The surface this binder covers is part helix and part loop, with exposed hydrophobic side chains lying beside several aspartates. It belongs to a response regulatory domain-containing protein from Tessaracoccus, and the binder is a nanobody, or VHH. Every structure and binding outcome here comes from computer models of the pair, not from measurement.

The target sequence: MSPTVLVVEDDADVRSLIAFALGLDESWRVLTADSVAAALTVLESDGDVDIVLTDGQLGDGTSETVRAAAAPRPVVLLSAWADGPSANRVPETGYAVRIAKPFDPMTLSAALSSALAARSQHPDGE

The starting nanobody: QVQLVQSGGGLVQAGGSLRLSCAASVRLSSILLVGWYRQAPGKQRELVADIFRSGNTGYADSGKGRFTISRDNAKNTVYLQMNRLKPEDTAVYYCHAIWLDGGLQEAWGQGTQVTVSS

The two are predicted to dock like this:
Amino acid sequence: MSPTVLVVEDDADVRSLIAFALGLDESWRVLTADSVAAALTVLESDGDVDIVLTDGQLGDGTSETVRAAAAPRPVVLLSAWADGPSANRVPETGYAVRIAKPFDPMTLSAALSSALAARSQHPDGE
Amino acid sequence: QVQLVQSGGGLVQAGGSLRLSCAASVRLSSILLVGWYRQAPGKQRELVADIFRSGNTGYADSGKGRFTISRDNAKNTVYLQMNRLKPEDTAVYYCHAIWLDGGLQEAWGQGTQVTVSS
Repeated sequence: MSPTVLVVEDDADVRSLIAFALGLDESWRVLTADSVAAALTVLESDGDVDIVLTDGQLGDGTSETVRAAAAPRPVVLLSAWADGPSANRVPETGYAVRIAKPFDPMTLSAALSSALAARSQHPDGE
Repeated sequence: QVQLVQSGGGLVQAGGSLRLSCAASVRLSSILLVGWYRQAPGKQRELVADIFRSGNTGYADSGKGRFTISRDNAKNTVYLQMNRLKPEDTAVYYCHAIWLDGGLQEAWGQGTQVTVSS
């Protein structure tokens, strides 16, 4: 069975590209959310989410809330480089992997697979 | 079928500027993502900057702060403005477009040489 990824991204074009790239050859079952609120709804109602790919900044909050709700699932952060501190900068700790923008959409599946495999090698409390 | 026609390259002294153009044969609103790649002799092709239809942009570290990608929908053209050029920026630059039409589709421009003399 293909693993399930939840893609959290408020830009419709970025979200569509990521979802399409991950869905190629049925490598992933792809769910999408355009906001923190939508992501929380998916996570509460769909027990089959294996991994989350999220933008750091969303229209209604940040990836920190998504990461907290997704635990213990691995969360991959999609982020842009920023000069200096900002009020909305997301810490890099607590994420399985960070993917910088600009990114090659065709490399996402491998990055997510690696993050998911690393989780299986080091299961906490099981 | 989407065609991408590039222009604007050439020879420039270090510290100079160039603007690369990538004109599409279709409306830019039909193209989801345009990226600029470059390939120096003996190197792998690398992504330098991209811009989504929404206007969302990204820049690789090699050109961040010096390069600006933009789009002009009226002219169906995407630009890469390159300032403070260095000899290390010498490469063939390619524009690349991605769109969705029953599947993921892509096209490449023909390439344009940028040469930065010391």

Numbering runs straight along each chain, with no antibody scheme. The nanobody's CDR1 and CDR2 loops face a helix bearing the target's Asp13, Val14 and Leu17, while CDR3 lies against its Phe20. Framework residues meet the target's loops at Trp81, Pro102 and Phe103. Each variant is built on the working design, the best so far, and compared with it. All mutations are in the binder.

We begin with isoleucine in place of Leu33 in CDR1 and alanine in place of Ser54 in CDR2, which together sharply lower predicted binding. Leu33 rests on the target's Leu17, while Ser54 hydrogen-bonds to its Asp11 and makes a backbone hydrogen bond with Asp13. Alanine has no hydroxyl to offer, and isoleucine branches closer to the backbone. Either could be responsible, as the variant gives no reliable pose to inspect.

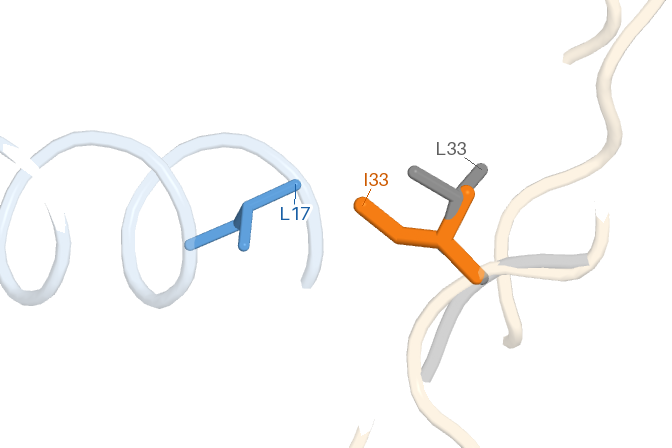
Isoleucine in place of Leu33 near the target's Leu17, overlaid on the earlier pose, with the old side chain gray, the new one orange and target residues blue. Only one of the repeated predictions is pictured each time, with dashes for its possible hydrogen bonds; the description keeps to bonds found in a majority of the models.

The variant with tyrosine in place of Phe52 in CDR2 is a keeper, predicted to bind better. Both rings lie against the target's Asp13, Val14 and Leu17, and the binder's Ile98 now reaches Leu17 too. The added hydroxyl shows no hydrogen bond, so the gain may come from a small shift in packing. Tyr52 joins the working design.

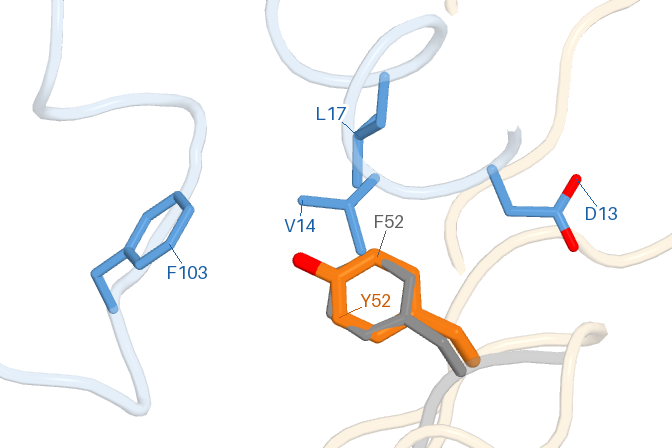
Tyrosine in place of Phe52, with the target's Asp13, Val14, Leu17 and Phe103.

For predicted binding, lysine in place of Arg53 with glutamate in place of Tyr59, both in CDR2, is harmful. Arg53 forms a salt bridge with the target's Asp13, which the shorter lysine only grazes, and the binder's Ser54 loses its bond to Asp11. Position 59 just brushes the target's Lys101 and Pro102 either way. The lost bridge is the likelier cause, though glutamate may contribute.

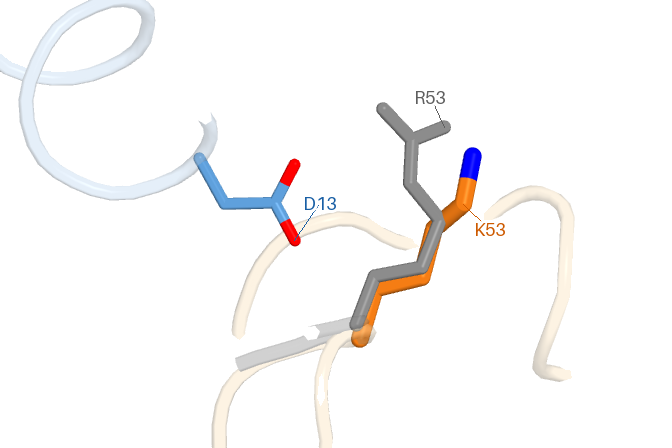
Lysine in place of Arg53, with the target's Asp13.

Here threonine in place of Leu104 in CDR3 lowers modelled binding. The leucine sits among the target's Phe20, Ala21 and Met106, a hydrophobic patch that the small, polar threonine fails to hold. The binder's Tyr37 picks up packing and a hydrogen bond with the target's Asp104, but Ser54 loses Asp11, and the trade apparently falls short.

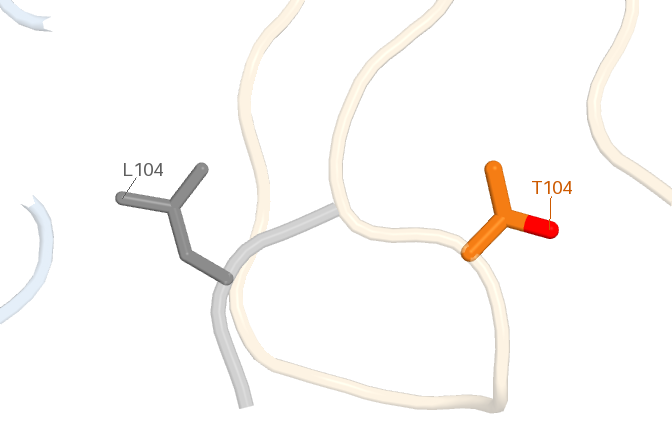
Threonine in place of Leu104, with the old binder overlaid on the new pose and no target residue near enough to draw.

The variant with asparagine in place of Asp50 in CDR2 is one to drop, with far weaker predicted binding. The aspartate only skims the target's Pro102 and Phe103, yet this amide of nearly the same shape leaves no dependable pose. Those contacts don't explain so large a loss. Perhaps the carboxylate helps organize the binder's own surface.

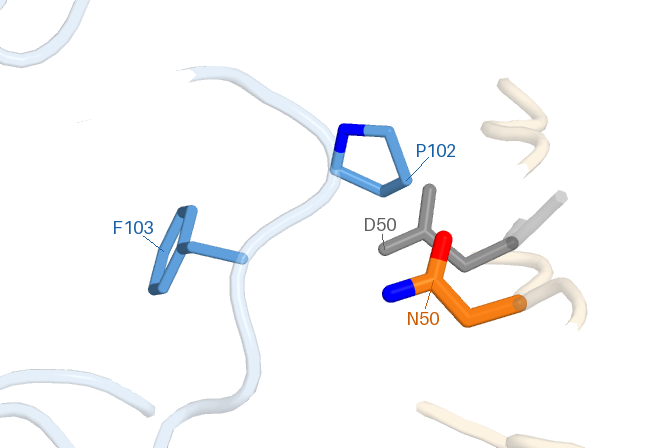
Asparagine in place of Asp50, with the target's Pro102 and Phe103.

Valine in place of Leu32 in CDR1, along with threonine in place of Asn56 in CDR2, benefits computed binding. Valine keeps the packing against the target's Asp13 and Leu17, and threonine keeps the hydrogen bond to its Asp11, while the binder's Tyr52 slips off Leu17. The contacts reveal no clear source for the gain, and neither mutation can claim it alone. Both are carried forward.

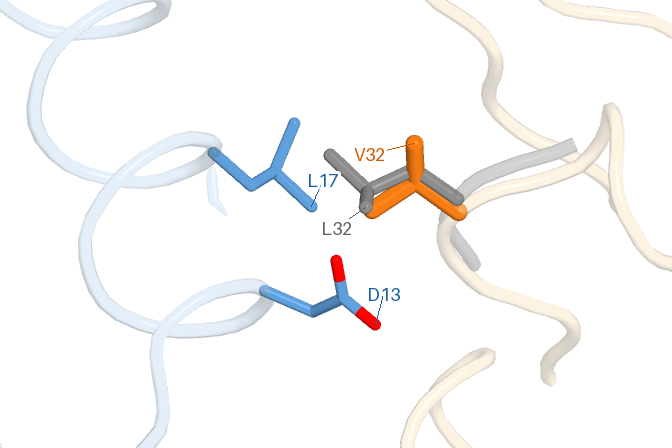
Valine in place of Leu32, with the target's Asp13 and Leu17.

Here serine in place of Arg53 and serine in place of Ile98 in CDR3 cut predicted binding steeply. In the working design, Arg53 pairs with the target's Asp13, and Ile98 touches its Leu17 and Pro105. Serine supplies neither a positive charge nor much hydrophobic surface, so two anchors probably go at once. The model finds no convincing pose.

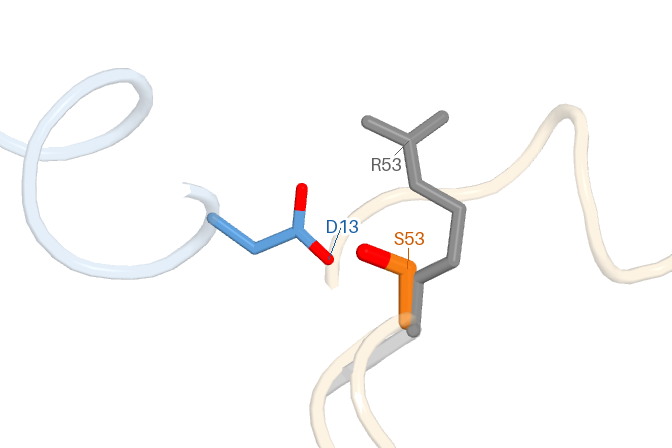
Serine in place of Arg53 near the target's Asp13, overlaid on the earlier pose.

The variant with arginine in place of Val32 and isoleucine in place of Asp50 is set aside, as it is expected to bind far worse. Val32 lies against the target's Asp13 and Leu17, and Asp50 against its Pro102. Although arginine might seem a partner for Asp13, it could crowd that spot, and losing Asp50 is already costly with asparagine. The pose is too uncertain to apportion blame.

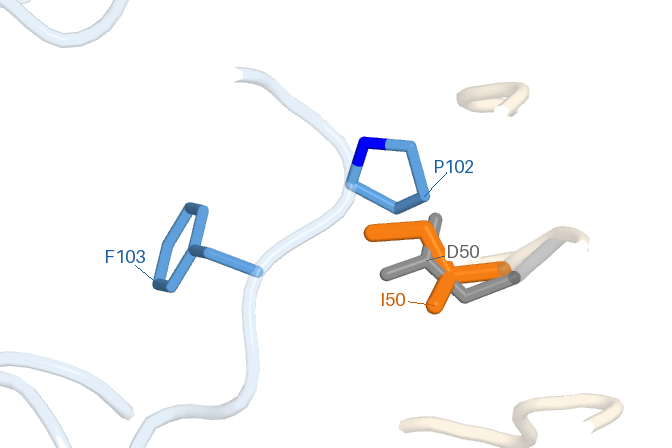
Isoleucine in place of Asp50 near the target's Pro102 and Phe103, overlaid on the earlier pose.

For modelled binding, serine in place of Thr56 is harmful. Both hydroxyls hydrogen-bond to the target's Asp11, so that contact doesn't account for the difference. Threonine's extra methyl group may fill a little space or steady the side chain.

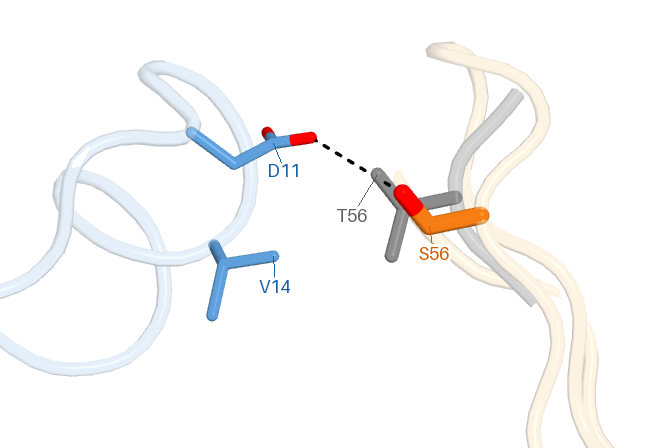
Serine in place of Thr56, with the target's Asp11 and Val14.

Here phenylalanine in place of Leu100 in CDR3 lowers predicted binding. Leucine touches the target's Phe20, whereas the ring touches both Phe20 and Leu17, and the binder's Tyr52 regains Leu17 as well. The contacts leave the loss unexplained, a reminder that touching more residues need not mean fitting better.

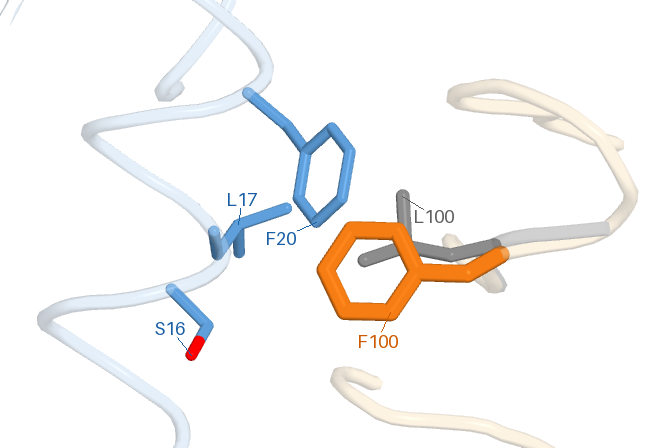
Phenylalanine in place of Leu100, with the target's Ser16, Leu17 and Phe20.

The variant with isoleucine in place of Tyr52 and tryptophan in place of Gly58, both in CDR2, is discarded for much poorer predicted binding. Tyr52 covers the target's Asp13 and Val14, while Gly58 is just within reach of its Pro102. Removing a flat ring at one site and adding a bulky one at the other could each spoil the fit, and no trustworthy pose emerges.

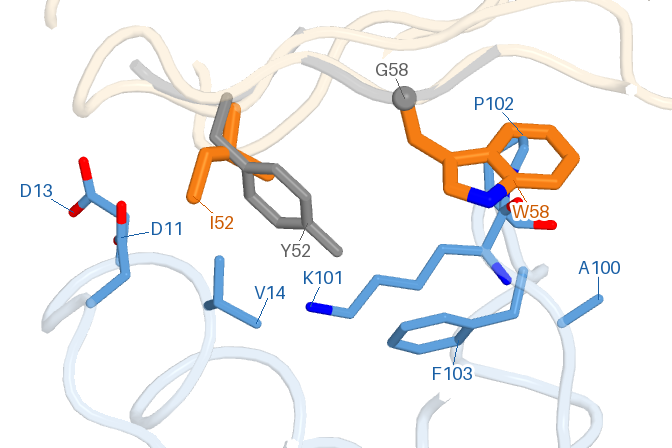
Isoleucine in place of Tyr52 and tryptophan in place of Gly58, overlaid on the earlier pose, with target residues including Asp13, Val14 and Pro102.

For predicted binding, tyrosine in place of Ile98 is beneficial. It keeps isoleucine's contacts with the target's Leu17 and Pro105, extends to Asp104 and Met106, and hydrogen-bonds to Asp104. A ring with a polar tip seems well suited to a hydrophobic patch edged by an acid. Tyr98 enters the working design.

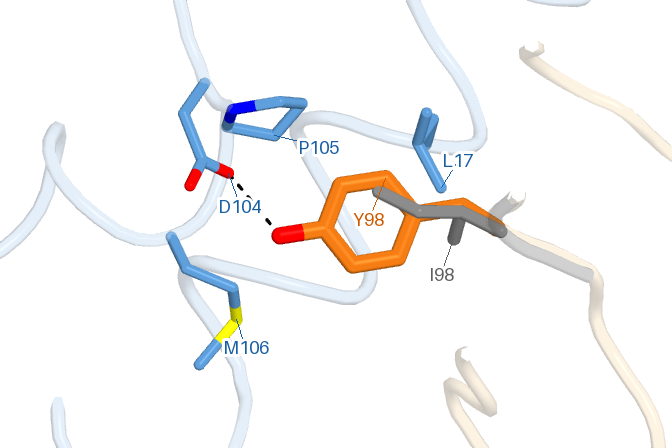
Tyrosine in place of Ile98, with the target's Leu17, Asp104, Pro105 and Met106.

Tried again with Tyr98 present, phenylalanine in place of Leu100 keeps computed binding about steady. The ring again adds the target's Leu17 to Phe20. Meanwhile the binder's Leu104 trades Met106 for Leu17, and Tyr98 stops packing against the target's Asp104 and Pro105. Gains and losses may cancel, and Leu100 stays.

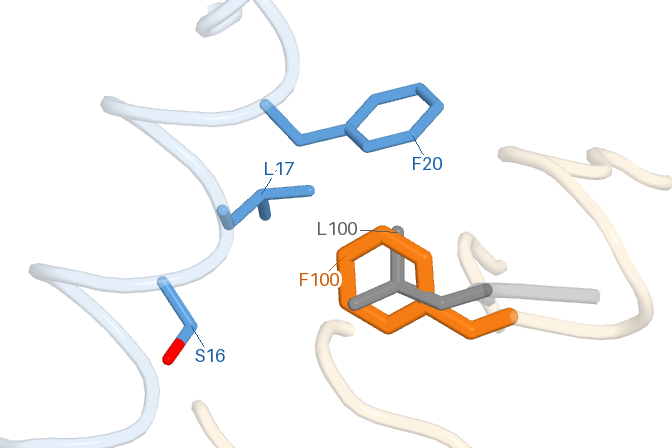
Phenylalanine in place of Leu100, with the target's Ser16, Leu17 and Phe20.

The variant with valine in place of Asp50 and valine in place of Tyr52 is dropped, its predicted binding far lower. It replaces the acid beside the target's Pro102 and the ring over Asp13 and Val14, and no credible pose remains. Losing Asp50 might be enough, but a small valine is also unlikely to cover what tyrosine does.

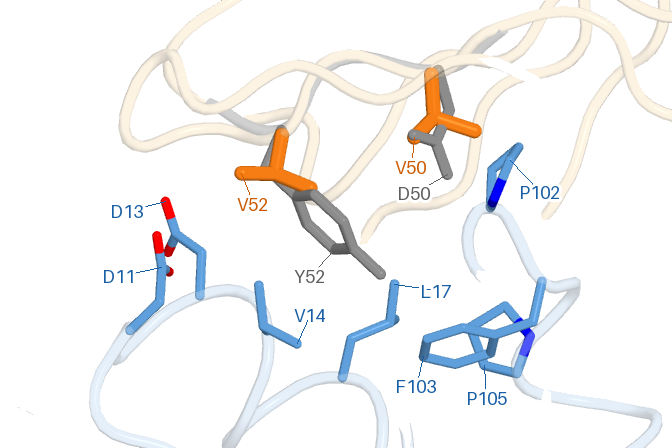
Valine in place of both Asp50 and Tyr52, overlaid on the earlier pose, with target residues including Asp13, Val14 and Pro102.

For expected binding, asparagine in place of Gly58 is inconsequential. Glycine hardly meets the target's Pro102, while asparagine settles against both Lys101 and Pro102. There appears to be room for a modest side chain but little reward, so the working design keeps glycine.

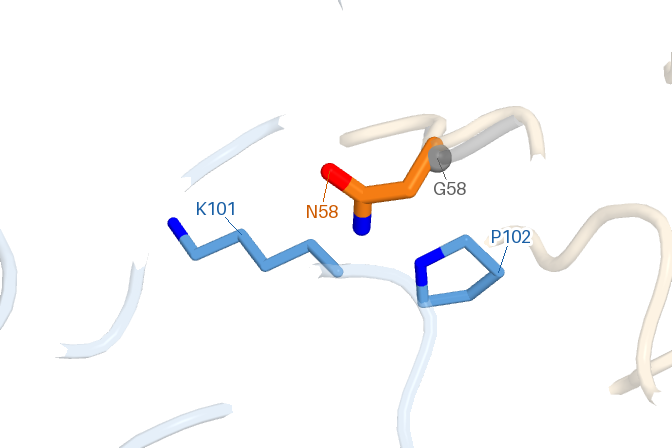
Asparagine in place of Gly58, with the target's Lys101 and Pro102.

Here glutamate in place of Arg53 lowers predicted binding. The salt bridge to the target's Asp13 gives way to two negative charges side by side, which probably repel. Nearby, the binder's Ser54 loses Asp11 but gains a hydrogen bond to Asp13, Val32 leaves Asp13, and Tyr52 gains Leu17 as Tyr98 loses it. Arginine stays.

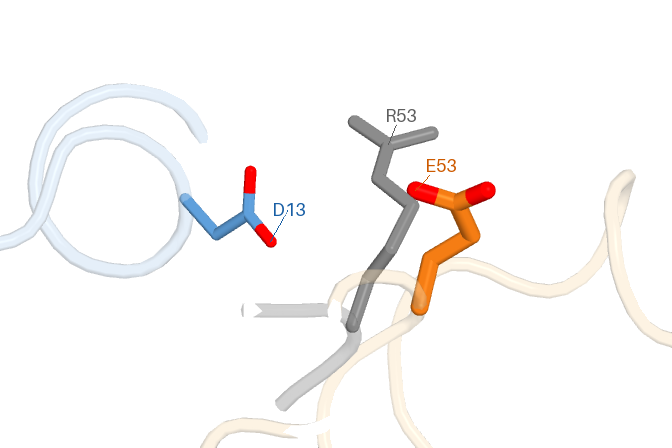
Glutamate in place of Arg53, with the target's Asp13.

The best design overall carries Val32, Tyr52, Thr56 and Tyr98. It is predicted to bind far better than the starting nanobody, with a confidently modelled interface.

Its sequence: QVQLVQSGGGLVQAGGSLRLSCAASVRLSSIVLVGWYRQAPGKQRELVADIYRSGTTGYADSGKGRFTISRDNAKNTVYLQMNRLKPEDTAVYYCHAYWLDGGLQEAWGQGTQVTVSS

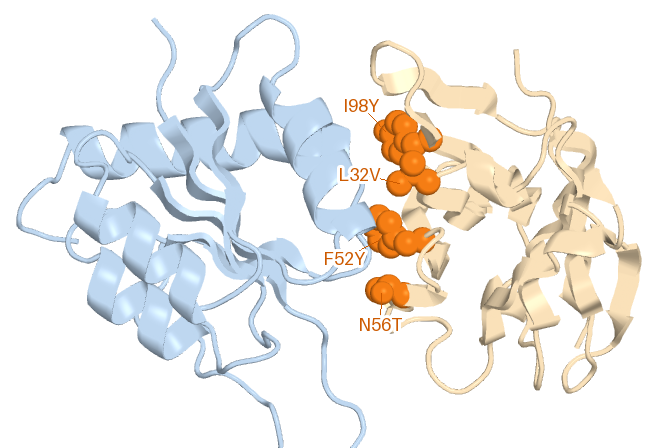
The whole final complex, with the target pale blue, the binder pale orange and side chains that differ from the start as orange spheres.

So what does this target want? Along its hydrophobic stretch, the predictions favor nonpolar side chains of moderate size: the binder's Val32 and Leu33 on the target's Leu17, Leu100 on Phe20, and Leu104 on Met106, with framework Leu47 against Pro102 and Phe103. They favor tyrosine at binder positions 52 and 98, the first lying over the target's Asp13 and Val14, the second reaching from Leu17 to a hydrogen bond with Asp104. For the target's other aspartates, they favor Arg53 opposite Asp13 and the hydroxyls of Ser54 and Thr56 at Asp11, though Ser54 is only ever changed as part of a pair.

The predictions also favor keeping the binder's Asp50, since every variant without it fares far worse despite its light contacts. They count against a negative charge at binder position 53, a small polar residue at 104 and trimming Thr56 to serine. Extra bulk at 100 or an asparagine at 58 touches more of the target without any predicted gain.